# A nanobody against a Bacteroidota plasmid stabilization protein

The starting design was a nanobody (VHH) that sat against a mostly helical face of a plasmid stabilization protein from unclassified Bacteroidota. All structures here were modelled, not measured, so every effect on binding is a prediction.

Target sequence: MEIVWSERASQNLHHIYEYIAHDSVYYAERFVSKMVVSIEKQLISFPHTGRFVPELTHTPYHFLKEVIFGNYRILYNPDNLPHKITIIAVVHAKQKIQKLPIEDWVIE

Starting nanobody: DVQLQASGGGSVQAGGSLRLSCVASQNLSANAIVGWYRQVPGSQRERVALIFLGGTIYAGSVEGRFTISRDNAKNSIYLQMNNLKPEDSAVYYCRADTGTDYWGQGTQVTVSS

Predicted starting complex, target first:
Amino acid sequence: MEIVWSERASQNLHHIYEYIAHDSVYYAERFVSKMVVSIEKQLISFPHTGRFVPELTHTPYHFLKEVIFGNYRILYNPDNLPHKITIIAVVHAKQKIQKLPIEDWVIE
Amino acid sequence: DVQLQASGGGSVQAGGSLRLSCVASQNLSANAIVGWYRQVPGSQRERVALIFLGGTIYAGSVEGRFTISRDNAKNSIYLQMNNLKPEDSAVYYCRADTGTDYWGQGTQVTVSS
Repeated sequence: MEIVWSERASQNLHHIYEYIAHDSVYYAERFVSKMVVSIEKQLISFPHTGRFVPELTHTPYHFLKEVIFGNYRILYNPDNLPHKITIIAVVHAKQKIQKLPIEDWVIE
Repeated sequence: DVQLQASGGGSVQAGGSLRLSCVASQNLSANAIVGWYRQVPGSQRERVALIFLGGTIYAGSVEGRFTISRDNAKNSIYLQMNNLKPEDSAVYYCRADTGTDYWGQGTQVTVSS
């Protein structure tokens, strides 16, 4: 089982790093590293451990799941490709997922 | 445990180049955060360059002069340092963060004017 970070999810993490690093480079590095490791360890062992994204229940994207790290929601597709789990996006918990262009993220 | 072995330091005149290498004792995840840091006596260790998730980040003082790269097949991290300045003189440490934080032993870079 392999974890694949989409281009969008990678960009999300780089922006999170830069945001935090403005105040503390050390904390930004530790935070991003712990997030990546935690997500990969959790999802490799238990691909379906996340919950379905509540905001997407009545949309074509109801199959997406999420796990939480700190104040961030990590959206992923557990079944996109054989033996692959795709991290679709990393978004702050205060963002309104239903207002985001998720269809562009899923086709990546 | 992962052990990181840094090498490639030395003495050069200003304007010169050096290439640092860091070899990990075992396979690192492709998604591990890897980088180079440097420290002069009496100062805190500072970030020079990082690689994670397909992107690179550089300290402003080295951008355009230094290039970090990674060869996952060789478990190696490199730092190409061009147009070196006396203020680049420091002990350079490689780092890998796999959830556990690993540091190399350091390699001295000395740039004379």

Numbering runs sequentially along each chain, without an antibody scheme. In CDR2, F52 lay against target L13, H14, Y17 and V32, flanked by L50, L53 and I57. In CDR1, I33 covered target V32 and S33, and N31 hydrogen-bonded to target E40. Framework residues Y37 and R47 hydrogen-bonded to target E29 and Y17, respectively. CDR3 supplied salt bridges, from R95 to target E29 and from D97 and D101 to target R30.

Each mutant carried replacements in the nanobody and was compared with the working design, the best one up to that point.

## I57V

I57V left the modelled interaction about the same. Valine, one carbon shorter, rested against target Y17 as isoleucine had, so that carbon seemed dispensable at this CDR2 position. The working design kept I57.

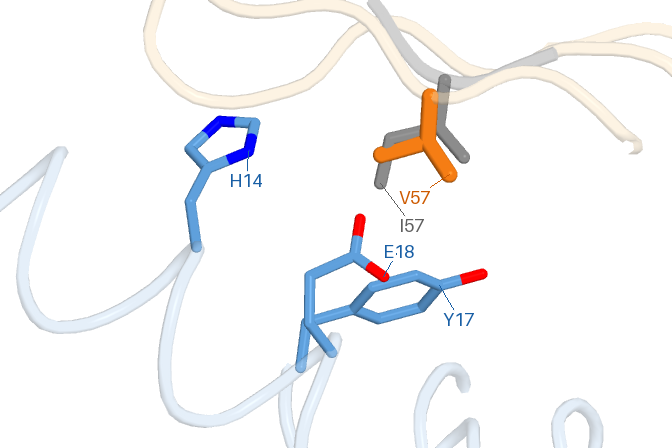
I57V beside target H14, Y17 and E18, with the old side chain gray, the new one orange and target residues blue. Each close-up shows one of several predicted models, with close polar atoms joined by dashes; the text counts only contacts that most of the models share.

## L28I

With L28I, the modelled interaction was essentially unchanged. Neither isomer made lasting contact with the target from this part of CDR1, which probably explains the indifference. L28 stayed.

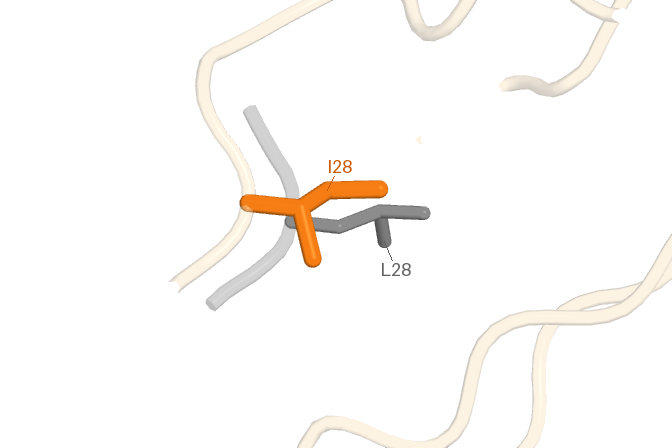
L28I, with no target residue near enough to be drawn.

## D97Y

D97Y made the modelled interaction weaker. The CDR3 aspartate had formed a salt bridge with target R30 and a hydrogen bond with target S33. Tyrosine leaned against both but made neither bond, and nanobody I33 lost touch with target V32. A bulky, neutral ring appeared to suit this polar spot poorly, and D97 was retained.

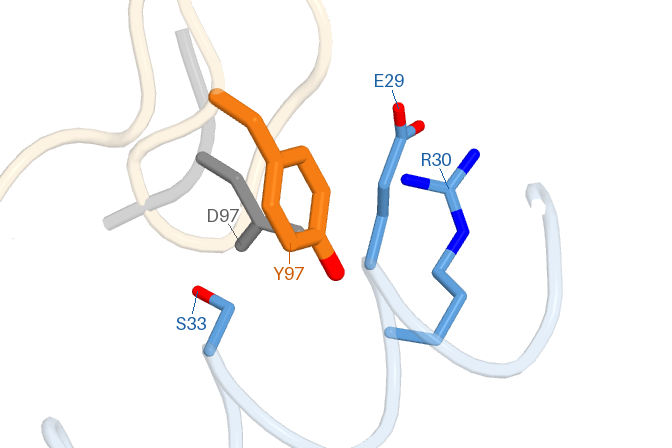
D97Y with target E29, R30 and S33.

## L50V

The modelled interaction got stronger with L50V. Leucine in CDR2 had pressed against target Y17 and E29, whereas valine only grazed them. Nanobody I33 and R95 gained packing with target E29, and I57 with target E18, although D101 lost its salt bridge to target R30. The smaller side chain may have let its neighbours settle closer. V50 entered the working design.

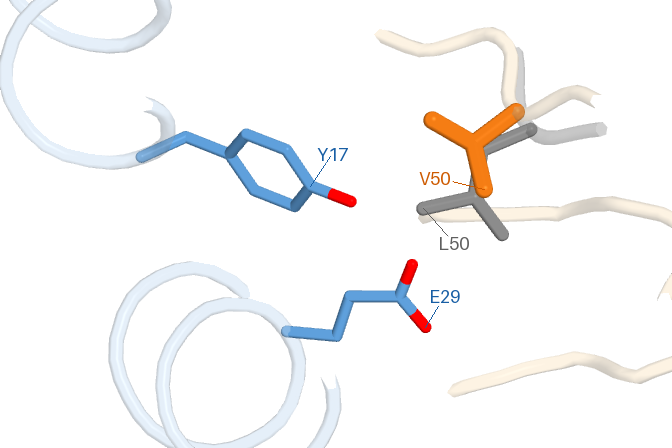
L50V with target Y17 and E29.

## I33A

After I33A, the modelled interaction was much weaker. Isoleucine had spanned target E29, V32 and S33, while alanine hardly reached S33. Nanobody D97 also lost its hydrogen bonds to target S33, and I57 its contact with target E18. The branched CDR1 side chain probably filled a space that helped seat the other loops, and it was kept.

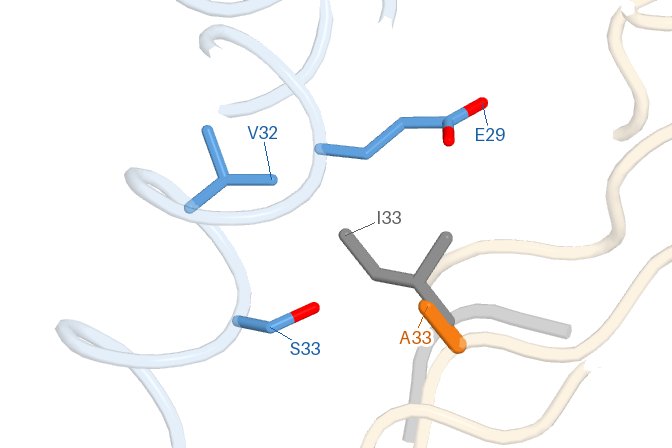
I33A with target E29, V32 and S33.

## D101Q

D101Q gave a stronger modelled interaction. In the working design, this CDR3 aspartate hydrogen-bonded to target Y26 and lay against target R30; glutamine kept only the R30 contact. Nanobody R95 was no longer close to the like charge of target R30, which may have helped. However, Y37 and L53 lost packing with target E29 and S10, respectively, so the contacts did not clearly explain the gain. Q101 was carried forward.

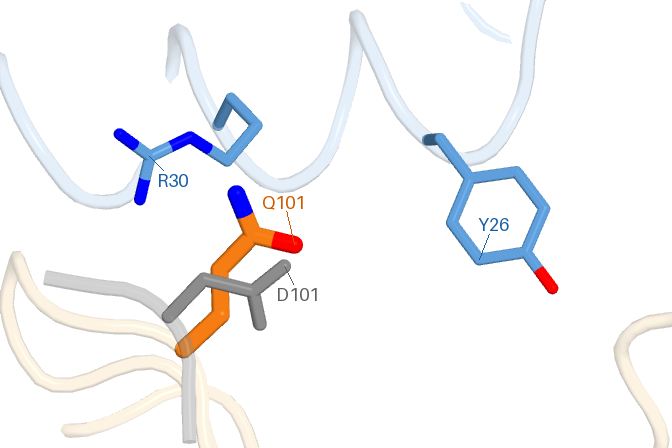
D101Q with target Y26 and R30.

## F52W+G54L

Together, F52W+G54L left the modelled interaction far weaker. F52 had nestled among target L13, H14, Y17 and V32, with a backbone hydrogen bond to H14, and G54 had just brushed H14. The mutant could not be placed reliably on the target. The added bulk may have crowded CDR2, or the loop may have needed glycine's flexibility, but neither replacement could be blamed alone. Both were dropped.

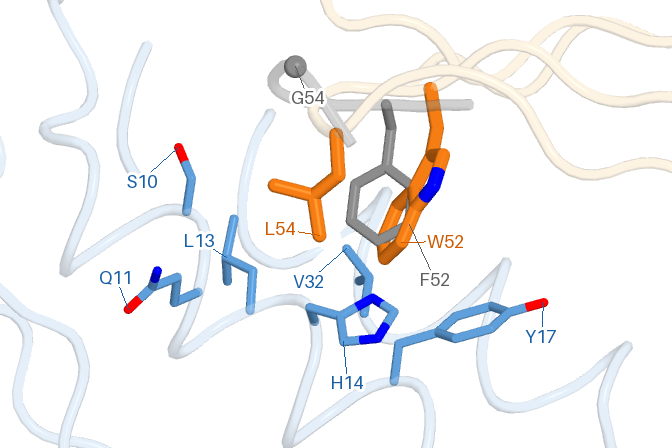
F52W+G54L with target S10, Q11, L13, H14, Y17 and V32.

## A30K

A30K made no real difference to the modelled interaction. Alanine in CDR1 had no stable contact, and lysine only skimmed target E2, apparently too lightly for the opposite charges to matter. Nanobody F52 also lost contact with target V32. A30 remained.

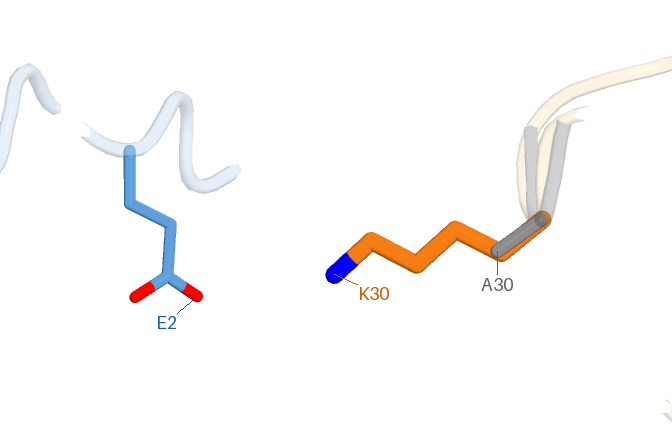
A30K with target E2.

## R95S

The modelled interaction held steady with R95S. The CDR3 arginine had lain against target Y26 and formed a salt bridge with target E29, which serine scarcely touched. Nanobody Q101 traded its contact with target R30 for a hydrogen bond to E29, perhaps compensating, while Y37 and R47 lost contacts with target V25 and Y17, respectively. The working design kept R95.

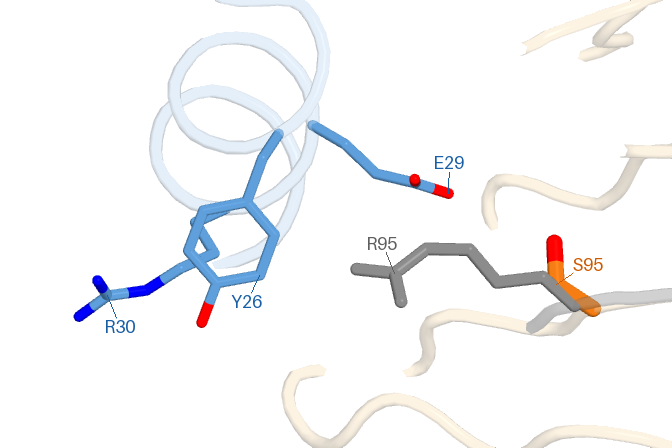
R95S with target Y26, E29 and R30.

## D97E

D97E neither strengthened nor weakened the modelled interaction appreciably. Glutamate lay along target E29, R30 and S33 and kept a backbone hydrogen bond to S33, but lacked aspartate's salt bridge to R30 and side-chain bond to S33. Nanobody F52 and Q101 also lost some packing. Since tyrosine had fared worse, acidity or modest size may have mattered more than those particular bonds. D97 stayed.

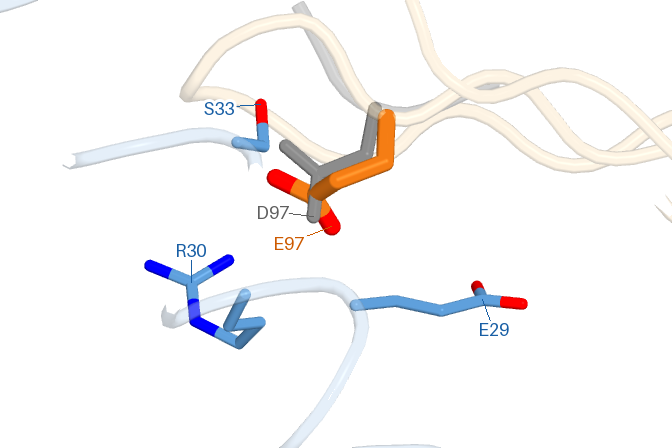
D97E with target E29, R30 and S33.

## I57R+T98D

The pair I57R+T98D weakened the modelled interaction. Isoleucine had touched target Y17 and E18; arginine formed a salt bridge with E18 but left Y17. At position 98 in CDR3, aspartate only brushed target S33 and V37, as threonine had. Losing the Y17 contact or adding an unpaired charge could have outweighed the new bridge, but the effects could not be separated. Neither replacement was kept.

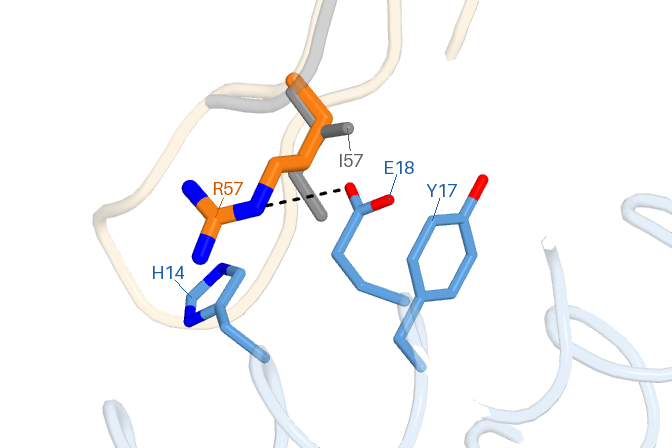
I57R with target H14, Y17 and E18.

## I57S+T100D

The pair I57S+T100D strengthened the modelled interaction. Serine stayed against target Y17 and replaced isoleucine's packing on the acidic E18 with a hydrogen bond, a plausible fit for a small hydroxyl group. In CDR3, T100 had grazed target R30, while aspartate made no persistent contact, though a longer-range attraction was possible. Neither replacement was tested alone, so the credit belonged to the pair, and both joined the working design.

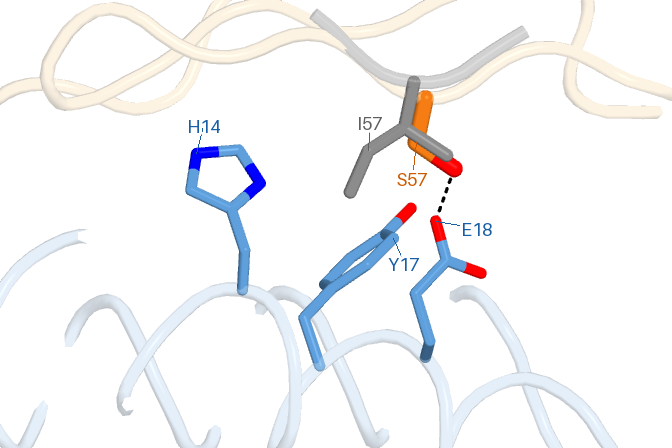
I57S with target H14, Y17 and E18.

## I33G

I33G made the modelled interaction far weaker. Glycine removed the side chain that had covered target E29, V32 and S33, and no dependable binding arrangement emerged. As with alanine, the likely cause was an unfilled space against the helix. I33 was retained.

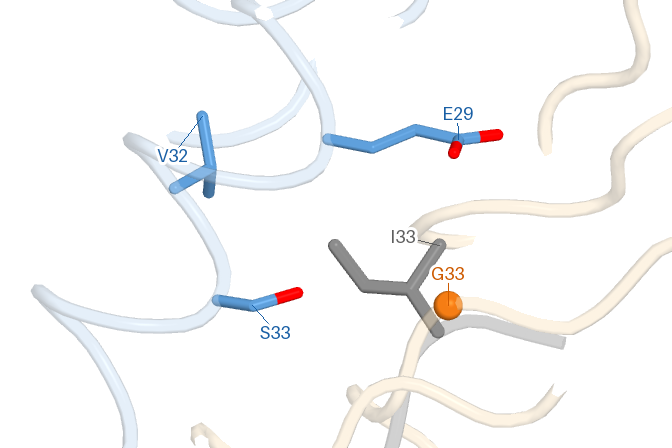
I33G with target E29, V32 and S33.

## N31S

With N31S, the modelled interaction became stronger. Serine preserved the hydrogen bond from CDR1 to target E40 using a shorter side chain. Elsewhere, nanobody L53, R95 and D97 lost packing with target L13, Y26 and S33, respectively, so the contacts offered no clear reason for the improvement. S31 was adopted.

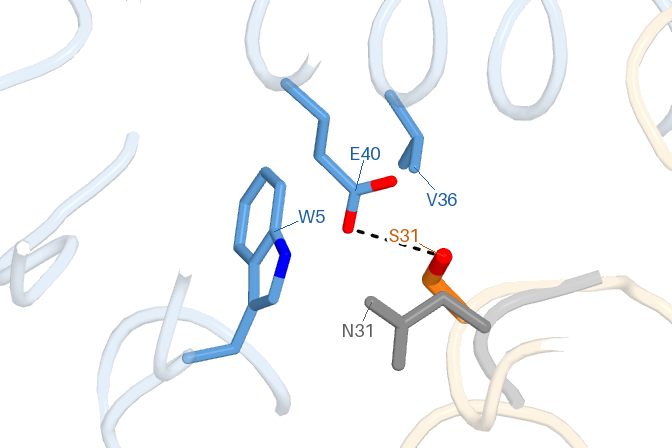
N31S with target W5, V36 and E40.

## I33Y

The modelled interaction got much weaker with I33Y. Tyrosine packed against and hydrogen-bonded to target Y17 and E29, but gave up isoleucine's contacts with V32 and S33. Nanobody V50 also lost touch with target Y17. Taken with alanine and glycine, this suggested that the site needed a side chain shaped to cover V32 and S33, and that new hydrogen bonds were no substitute. I33 stayed.

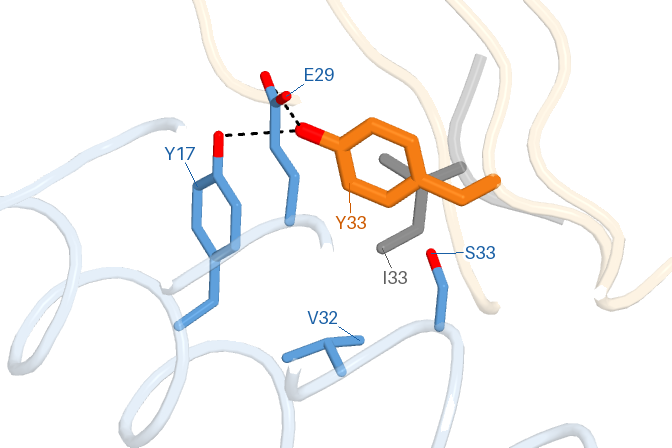
I33Y with target Y17, E29, V32 and S33.

## R95N

R95N left the modelled interaction about where it was. Arginine's salt bridge and packing with target E29 gave way to a faint contact from asparagine, while nanobody D97 regained packing with target S33. The bridge seemed to add little overall, but R95 remained.

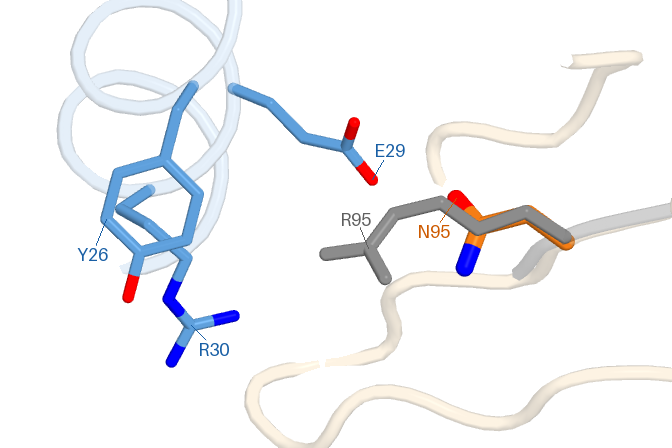
R95N with target Y26, E29 and R30.

## R95S on the updated working design

Repeated with S31, S57 and D100 in place, R95S again had little effect on the modelled interaction. Serine hardly reached target E29, and nanobody Q101 lost contact with target R30. This time Q101 gained no hydrogen bond to E29, so such compensation was apparently unnecessary. The replacement was not kept.

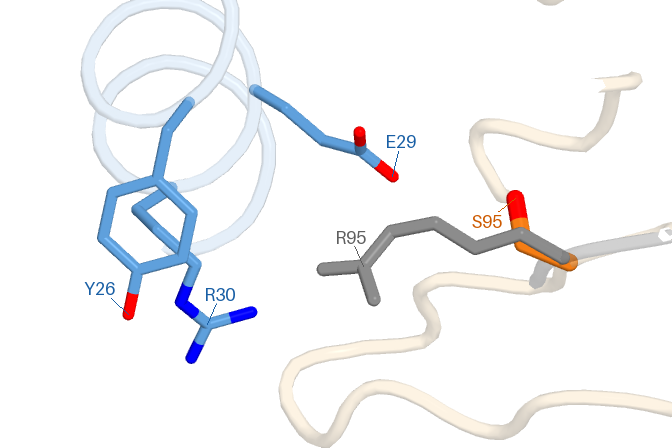
R95S in the updated design, with target Y26, E29 and R30.

## R95G

The modelled interaction was also about the same with R95G. Glycine had no regular target contact, and nanobody Y37 gained packing with target E29 as D97 moved away from that like charge. Salt bridges can contribute little when their attraction only repays the cost of shedding water, which would fit every variant at this position. R95 stayed.

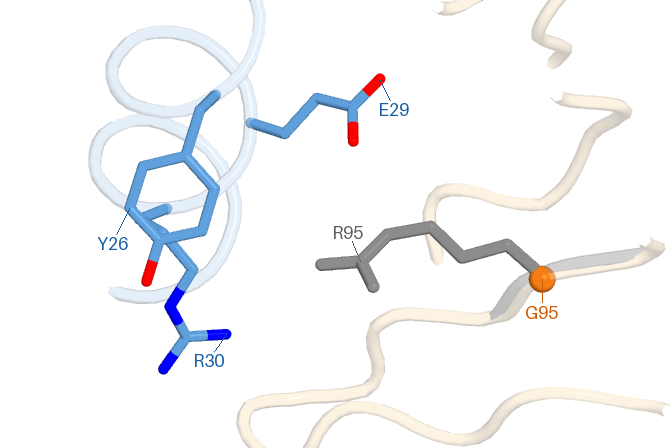
R95G with target Y26, E29 and R30.

## F52Y+T98S

F52Y+T98S produced a much weaker modelled interaction. Tyrosine hydrogen-bonded to target H14 and lay against H14 and Y17, but lost phenylalanine's contacts with the nonpolar L13 and V32. Nanobody G55 and S57 lost hydrogen bonds to target H14 and E18, respectively, and V50 left target Y17. Position 98 remained peripheral, with serine grazing target V37. A hydroxyl group in a hydrophobic pocket was the likelier cause, although it was not tested alone. Both replacements were dropped.

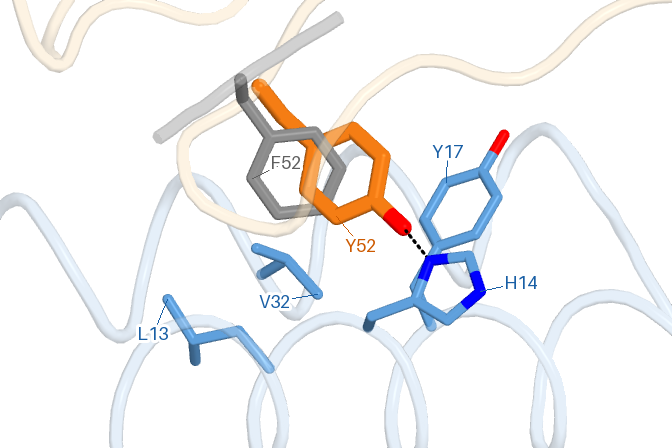
F52Y with target L13, H14, Y17 and V32.

## The resulting design

The best design carried N31S+L50V+I57S+T100D+D101Q. Its modelled interaction was much stronger than that of the starting nanobody, and its interface was predicted with confidence.

Final nanobody: DVQLQASGGGSVQAGGSLRLSCVASQNLSASAIVGWYRQVPGSQRERVAVIFLGGTSYAGSVEGRFTISRDNAKNSIYLQMNNLKPEDSAVYYCRADTGDQYWGQGTQVTVSS

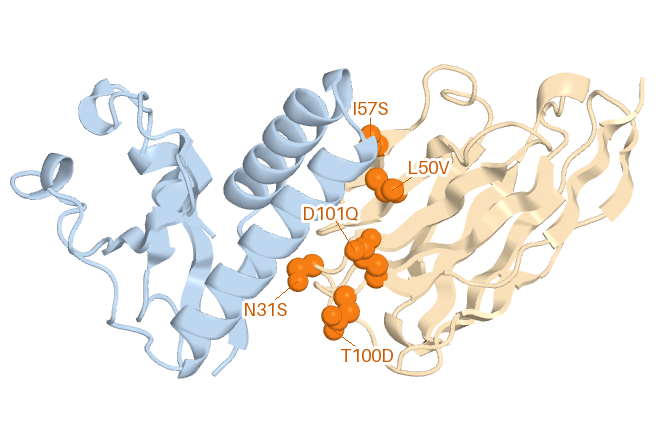
The final complex, with the target pale blue, the nanobody pale orange and side chains that differ from the start as orange spheres.

## What the target wants from a binder

The predictions favored a closely fitted hydrophobic core. Nanobody position 33 did best with isoleucine covering target E29, V32 and S33; alanine, glycine and tyrosine all fared far worse. Phenylalanine at 52 filled the patch formed by target L13, H14, Y17 and V32. Larger or more polar rings there looked best avoided, though each was tested alongside another replacement.

Around that core, the models favored small side chains: valine at 50 beside target Y17, serine at 31 bonding to target E40, and serine at 57, introduced together with D100, bonding to target E18. Nanobody Y37, R47 and L53 and the backbones of G55 and G99 also made contacts, but their importance was untested.

In CDR3, the predictions favored an acidic residue over tyrosine at 97, near target R30 and S33, and glutamine over aspartate at 101. Salt bridges were a poor guide to predicted binding: the one from R95 was dispensable, and the mutant that gained one through R57 fared worse. Above all, the models disfavored giving up core packing for extra polar bonds.